# Mutations in a minibinder against the UPF0102 protein Hhal_2103

The binder covers an arginine-rich surface of Hhal_2103, a UPF0102 protein from Gammaproteobacteria, formed by an exposed β-strand and the helices and loops around it. All structures and binding effects described here are computed, and none comes from experiment.

Target sequence: MMAPQTTRNDPRQRGQEAEERARAYLEGQGLQTLARNFRTRRGEIDLIMADGGVTVFVEVRRRSHPGYGGATASVDRRKRQRLSRAASAWLARHPGWARFDVVATDGHEVHWVRDAFREES

Starting minibinder, 67 residues: PIIVKAPPGYTNEEIAELTAEQKAEIMRENGVPESDVKRYLKYADDVPWAFDPTTGIITFMLLDRFP

The two are predicted to dock like this:
């Protein structure tokens, strides 16, 4: 009974739905949501989760193919830099061990790539 | 941190498009003391924030030790 009556083609609604799907999937895997849509001047992070004592910075990707052709969970260098800058701002306030994950979803399946990349100096 | 509830129906992108003054007005509508609002406005470009569109909650991470 929770289905919205909003248009499904609204890009802002599709982005929020993909993010919520990723968040719910990760909580079902035992992670705890710490923040959503964390934003700084120099970057942003879609989801920040806790996996036990480890902070997990999550990039949510849309339009992944559900079949075999969707192996590229890679995040381009510019996006990785923006993620790293925002992660640094978070860790300055919440010190601890951290990693970067990617969740790709097409609205049907979720592909979770743990430890998808490392911050480059 | 300053925790406020946005008016209904805002998306993350719409919150991001608000000016510092518009965000300050949301703070005032939520009863945030004017001293905190002024501190926010002084450092707005350097204040990280997070937004949960399902609850409408915005969290501003303004450090208490900023002058």
């Amino acid at each position: 009974m929770m289905a919205p009556q909003t248009t499904r083609n609204d890009p802002r609604q599709r982005g929020q739905e993909a993010e919520e799907r990723a968040r719910a999937y990760l909580e079902g895997q035992g992670l705890q949501t710490l923040a959503r849509n964390f934003r700084t001047r120099r970057g942003e992070i879609d989801l920040i989760m806790a996996d036990g004592g480890v902070t997990v910075f999550v990039e949510v990707r849309r339009r992944s193919h559900p079949g075999y052709g969707g192996a590229t969970a890679s995040v381009d260098r510019r996006k990785r830099q923006r993620l790293s800058r925002a992660a640094s701002a978070w860790l300055a306030r919440h010190p601890g061990w951290a990693r970067f994950d990617v969740v790709a979803t097409d609205g049907h399946e979720v592909h979770w790539v743990r430890d998808a990349f490392r911050e480059e100096s | 941190p300053i925790i406020v509830k946005a008016p209904p129906g805002y998306t993350n992108e719409e919150i991001a498009e608000l000016t510092a003054e518009q965000k300050a007005e949301i703070m005032r509508e939520n009863g945030v003391p004017e001293s905190d609002v002024k501190r926010y406005l002084k450092y707005a470009d350097d204040v990280p924030w997070a937004f949960d569109p399902t609850t409408g909650i915005i969290t501003f991470m303004l450090l208490d030790r900023f002058p």

Trp49 and Phe51, in the binder's second strand, pair backbone to backbone with target Arg39 and Arg36. The start of the binder's first helix lies against target Arg12, Asn37 and Arg39. Each variant is compared with the template, the best design so far, which is initially the starting sequence.

## D46Q + A50Q

The D46Q + A50Q variant is predicted to bind much more weakly. In the template, binder loop residue Asp46 forms a salt bridge with target Arg41, while Ala50 in the second strand only grazes the target strand. The variant cannot be placed reliably. Lost charge or crowding between the strands could be responsible.

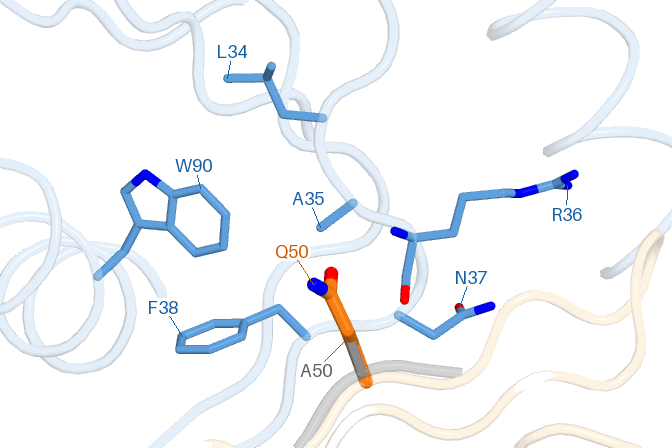
A50Q, laid onto the template's pose near target Ala35 to Phe38, with the old side chain gray, the new one orange and target residues blue. These views use one predicted model apiece and draw its polar contacts as dashes; the description keeps to bonds found in a majority of the models.

## Y10Q + D52F

Predicted affinity falls sharply with Y10Q + D52F. Binder loop residue Tyr10 only brushes target Gln16, whereas strand residue Asp52 rests against target Arg36 and pairs with its charge. Phenylalanine cannot keep that salt bridge, a plausible cause, although no dependable complex emerges to show it.

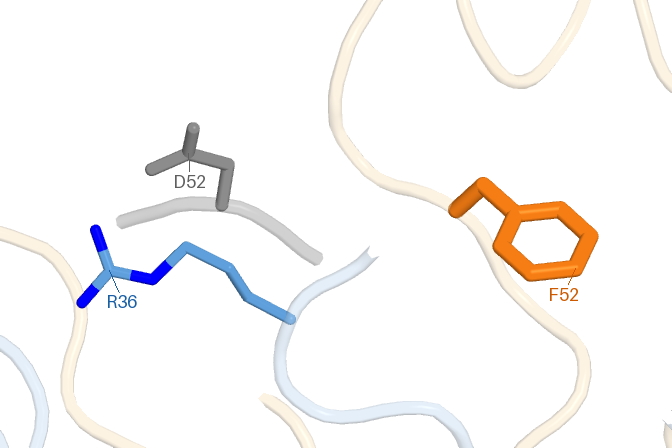
D52F, superimposed on the template's pose beside target Arg36.

## N12S + P48L

With N12S + P48L, the binder is expected to bind far more weakly. Its Asn12, in the first helix, ordinarily contacts target Asn37, and its loop residue Pro48 nestles against target Phe38, Thr40 and Arg93. The variant's binding mode is uncertain, and either mutation could account for the loss.

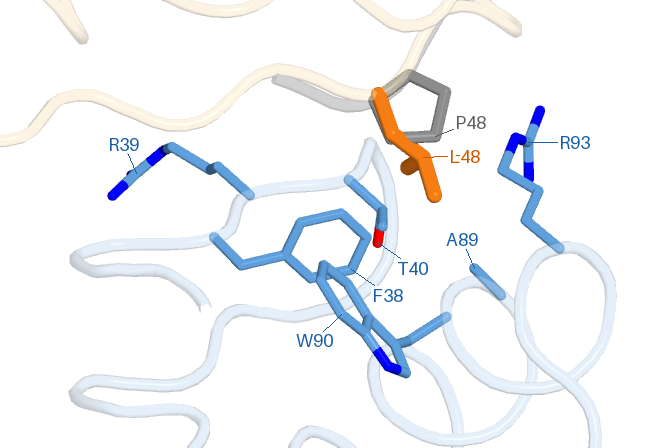
P48L, overlaid on the template's pose near target Phe38, Thr40 and Arg93.

## P48R

P48R alone brings a large fall in predicted affinity. No trustworthy arrangement is found, but the mutation replaces a compact, rigid ring with a long cation near target Arg93. Repulsion and a looser binder loop are both possible explanations.

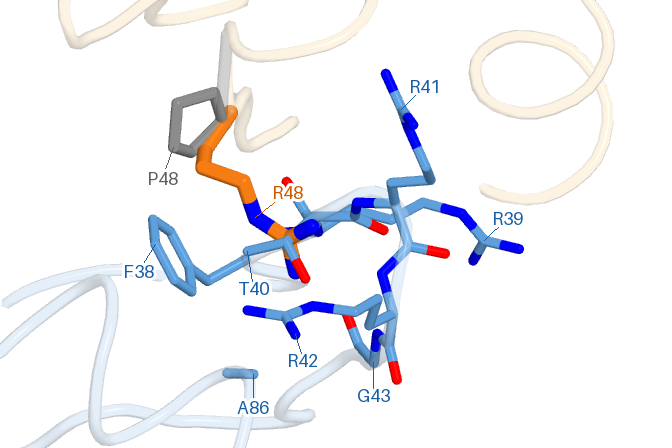
P48R, placed on the template's pose beside target Phe38 to Arg42.

## P48Y + L63A

The P48Y + L63A variant is predicted to bind more weakly. Binder Tyr48 keeps proline's partners and also reaches target Ala89, while binder Pro53 gains contact with target Arg36. Binder loop position 63 only skims target Arg93, as either leucine or alanine. These contacts do not explain the decline.

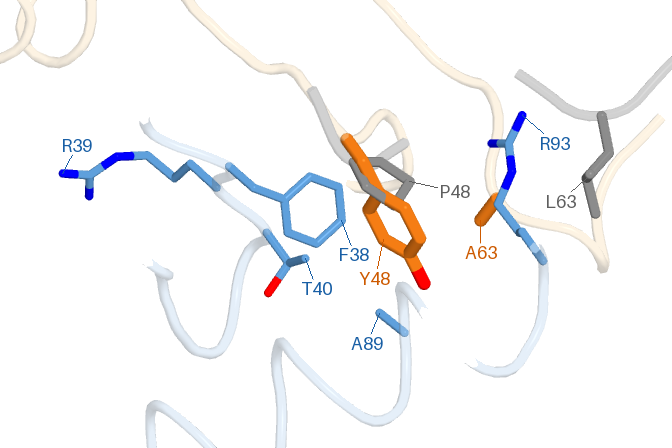
P48Y + L63A, with target Phe38, Thr40, Ala89 and Arg93.

## E13Q + F51S

For E13Q + F51S, computed affinity falls steeply. Binder helix residue 13 still lies against target Arg12 but no longer offers an opposite charge. Binder Ser51 retains strand pairing with target Arg36, yet its backbone loses the hydrogen bond to target Asn37. Weaker attraction and a less well-supported strand may both contribute.

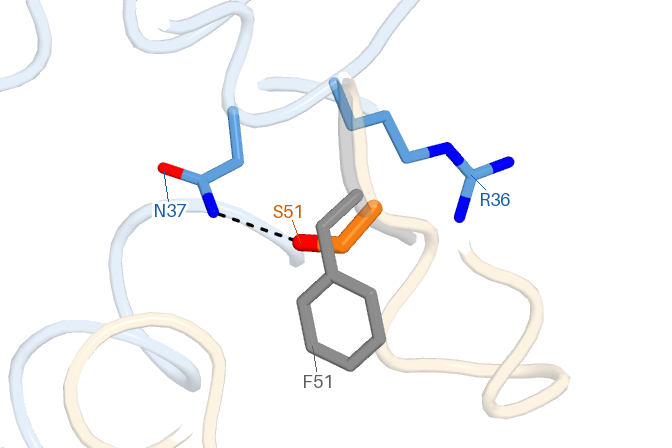
F51S, with target Arg36 and Asn37.

## P48E

The P48E variant is predicted to bind far more weakly. Glutamate might seem suited to the nearby target arginines, but the binder has no well-defined position. Since both charges fare poorly here, the loss of proline's shape or rigidity is a likelier explanation than repulsion alone.

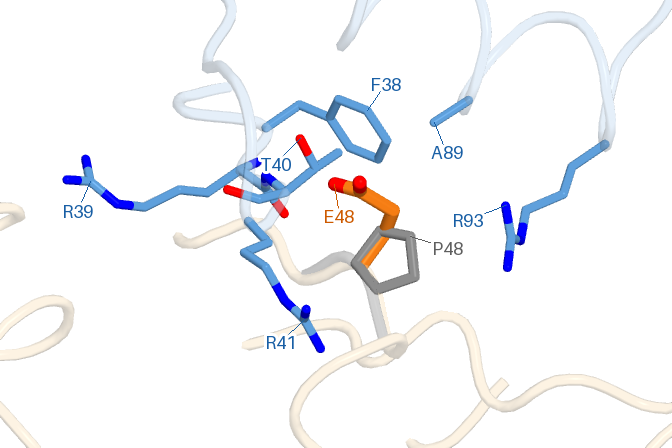
P48E, laid onto the template's pose near target Phe38, Thr40, Arg41 and Arg93.

## Y10I + P53I

Combining Y10I + P53I makes predicted affinity fall greatly. In the template both loop residues meet target Gln16, Pro53 closely and Tyr10 marginally. The new contacts are uncertain. Proline may shape the turn after the binder's second strand, but its role is not isolated.

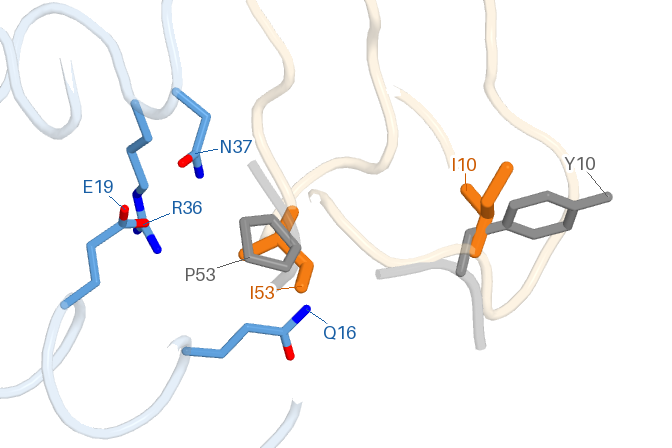
Y10I + P53I, with target Gln16, Glu19, Arg36 and Asn37.

## D46A

With D46A, the binder is predicted to bind much more weakly. Alanine removes the carboxylate that pairs with target Arg41, and no reliable complex results. This suggests that the salt bridge matters, and that losing Asp46 could suffice to explain D46Q + A50Q.

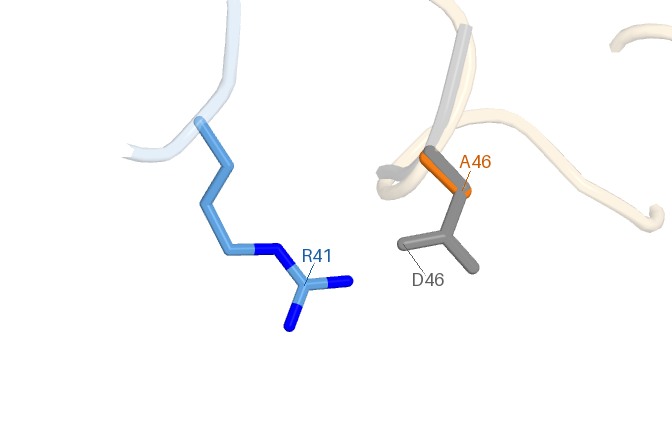
D46A, superimposed on the template's pose beside target Arg41.

## T11D

Modelled affinity falls sharply with T11D. Binder Thr11, in the loop before the first helix, fits against target Arg12 and Gln16. The variant's placement is unresolved, but threonine's branched shape may serve this site better than an added negative charge.

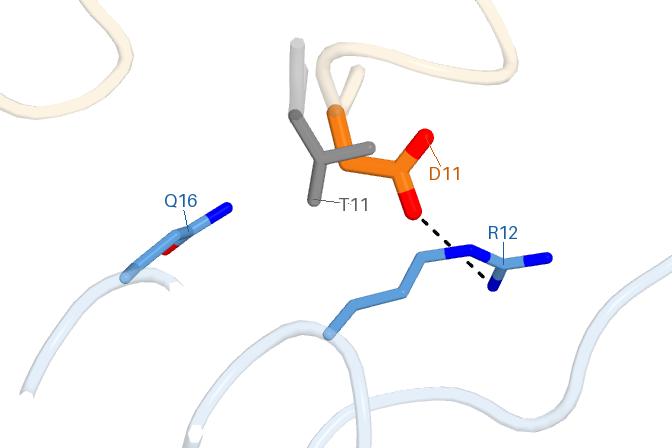
T11D, with target Arg12 and Gln16.

## D45A + F51Y

D45A + F51Y gives a variant expected to bind more weakly. Binder loop position 45 remains at the fringe of target Arg41, and Tyr51 preserves the backbone hydrogen bonds to target Arg36 and Asn37. The unchanged contacts leave the result unexplained.

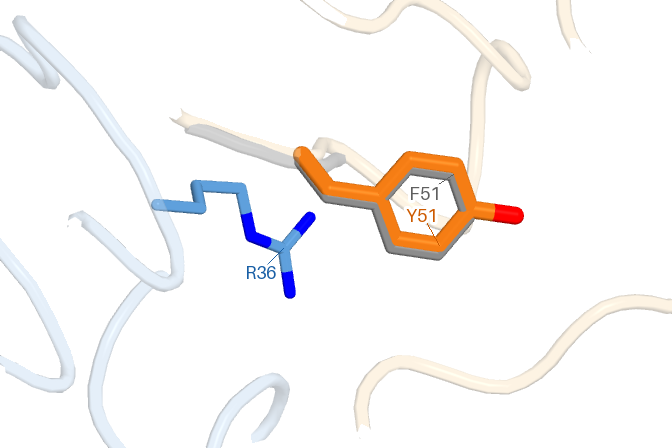
F51Y, with target Arg36.

## A16V + D52E

Predicted affinity falls by a wide margin for A16V + D52E. In the template, helix residue Ala16 touches target Arg39, and Asp52 pairs with target Arg36. The variant has no dependable bound structure. Both mutations add bulk without changing charge, so a poorer fit at either site is plausible.

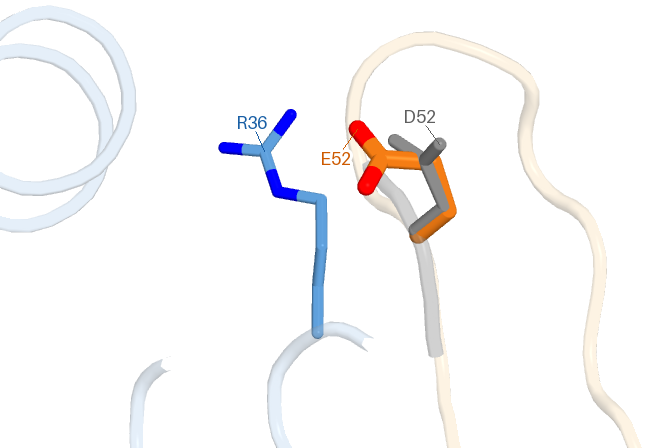
D52E, overlaid on the template's pose beside target Arg36.

## W49S

The W49S variant is predicted to bind more tightly and becomes the template. Serine gives up the indole's packing against target Arg39 but keeps the backbone hydrogen bond to it, and binder Leu63 now settles against target Arg93. This strand position appears to work mainly through its backbone, and a smaller side chain may let the binder seat better.

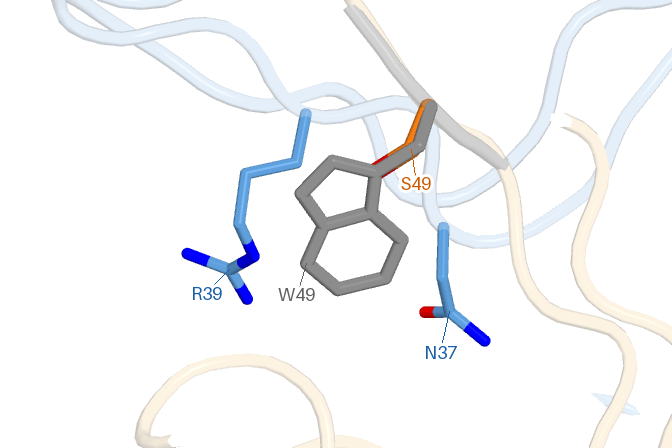
W49S, with target Asn37 and Arg39.

## E14D + L63D

With E14D + L63D, predicted affinity rises, and both mutations join W49S in the template. Binder helix residue 14 keeps its salt bridge to target Arg12, while Asp63 replaces nonpolar contact with a salt bridge to target Arg93. Binder Pro53 gains contact with target Arg36, whereas binder Ala16 and Met61 lose target Arg39 and Trp90, respectively. The new charge pair is a reasonable explanation, but neither mutation is tested alone.

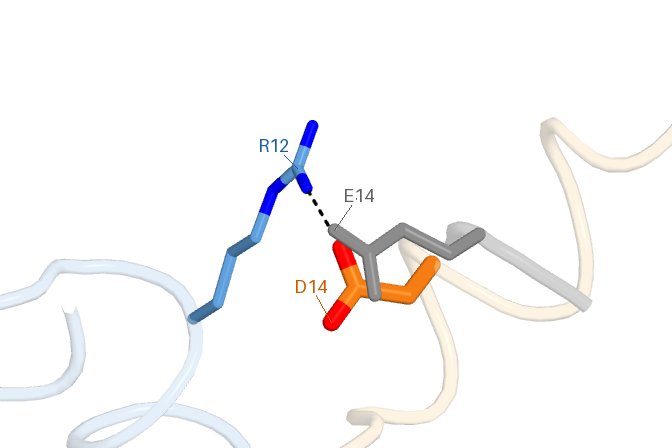
E14D, with target Arg12.

## N12A

N12A yields a binder predicted to bind far more weakly. In the current template, Asn12 hydrogen-bonds to target Asn37 and, through its backbone, to target Gln16. Alanine still touches Asn37 but loses these bonds, and renewed contact between binder Ala16 and target Arg39 does not compensate. The amide probably helps anchor the helix.

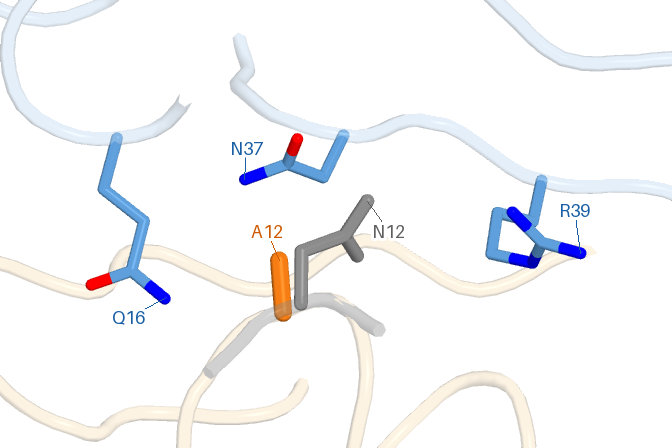
N12A, with target Gln16, Asn37 and Arg39.

## P48Y

On the current template, P48Y makes computed affinity fall steeply. Binder Pro48 here rests on target Phe38 and Thr40, and the tyrosine variant cannot be positioned with confidence. Tyrosine keeps a defined interface in the earlier P48Y + L63A variant, so its cost may depend on the surrounding sequence.

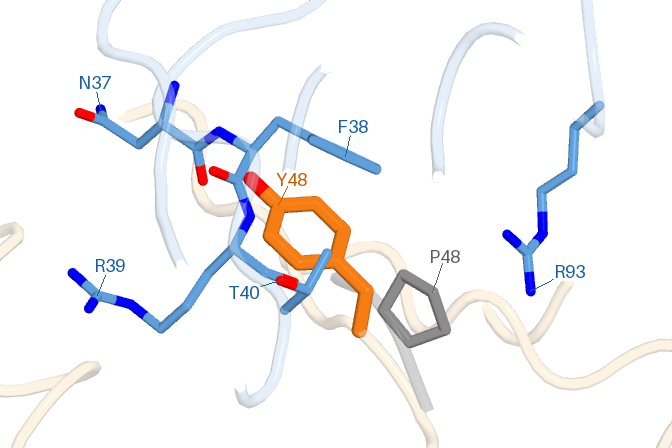
P48Y, placed on the template's pose near target Phe38, Thr40 and Arg93.

## Y10F + D14L

The Y10F + D14L variant is expected to bind much more weakly. Binder Tyr10, peripheral to target Gln16, loses its hydroxyl, and Leu14 cannot form aspartate's salt bridge with target Arg12. The missing charge seems the likelier cause, though the mutations are not separated and the bound geometry is uncertain.

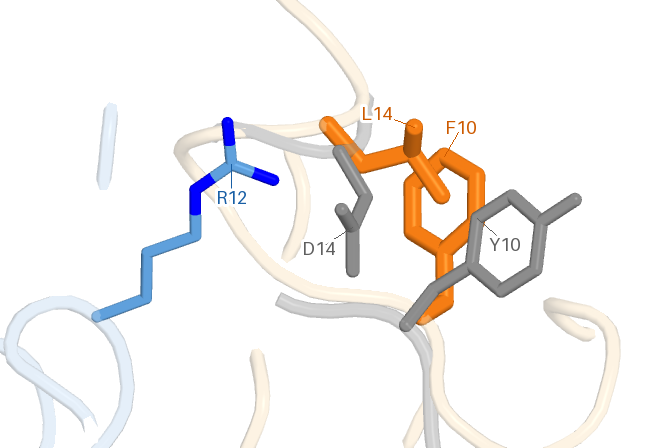
Y10F + D14L, with target Arg12.

## The final design

The best design overall carries E14D + W49S + L63D. It has a confidently modelled interface and is predicted to bind far more tightly than the starting sequence.

Final sequence: PIIVKAPPGYTNEDIAELTAEQKAEIMRENGVPESDVKRYLKYADDVPSAFDPTTGIITFMLDDRFP

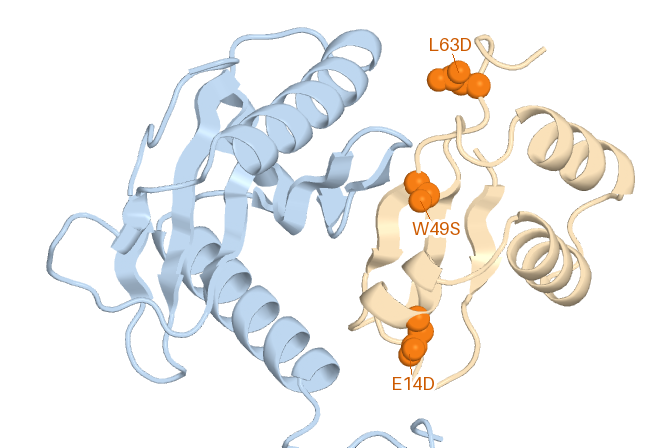
The final complex, with the target pale blue, the binder pale orange and side chains that differ from the start as orange spheres.

## What this target wants from a binder

The predictions favor a binder strand paired with the target's exposed strand and flanked by acidic side chains that meet its arginines. Binder Ser49 and Phe51 supply the backbone pairing, with serine preferred to bulky tryptophan at position 49. Binder Asp14 and Glu17 pair with target Arg12, and binder Asp46, Asp52 and Asp63 with target Arg41, Arg36 and Arg93, respectively. Among these acids, only Asp46 is supported by a single mutation.

Shape and hydrogen bonding also appear to matter. The models favor a compact proline at binder position 48 against target Phe38 and Thr40, threonine at 11 against target Arg12 and Gln16, and asparagine at 12 to bond with target Asn37. They argue against neutralizing the paired acids, trimming Asn12, or putting large or charged residues at position 48. A nearby arginine is not enough to justify an acid, since T11D and P48E both sharply lower predicted affinity.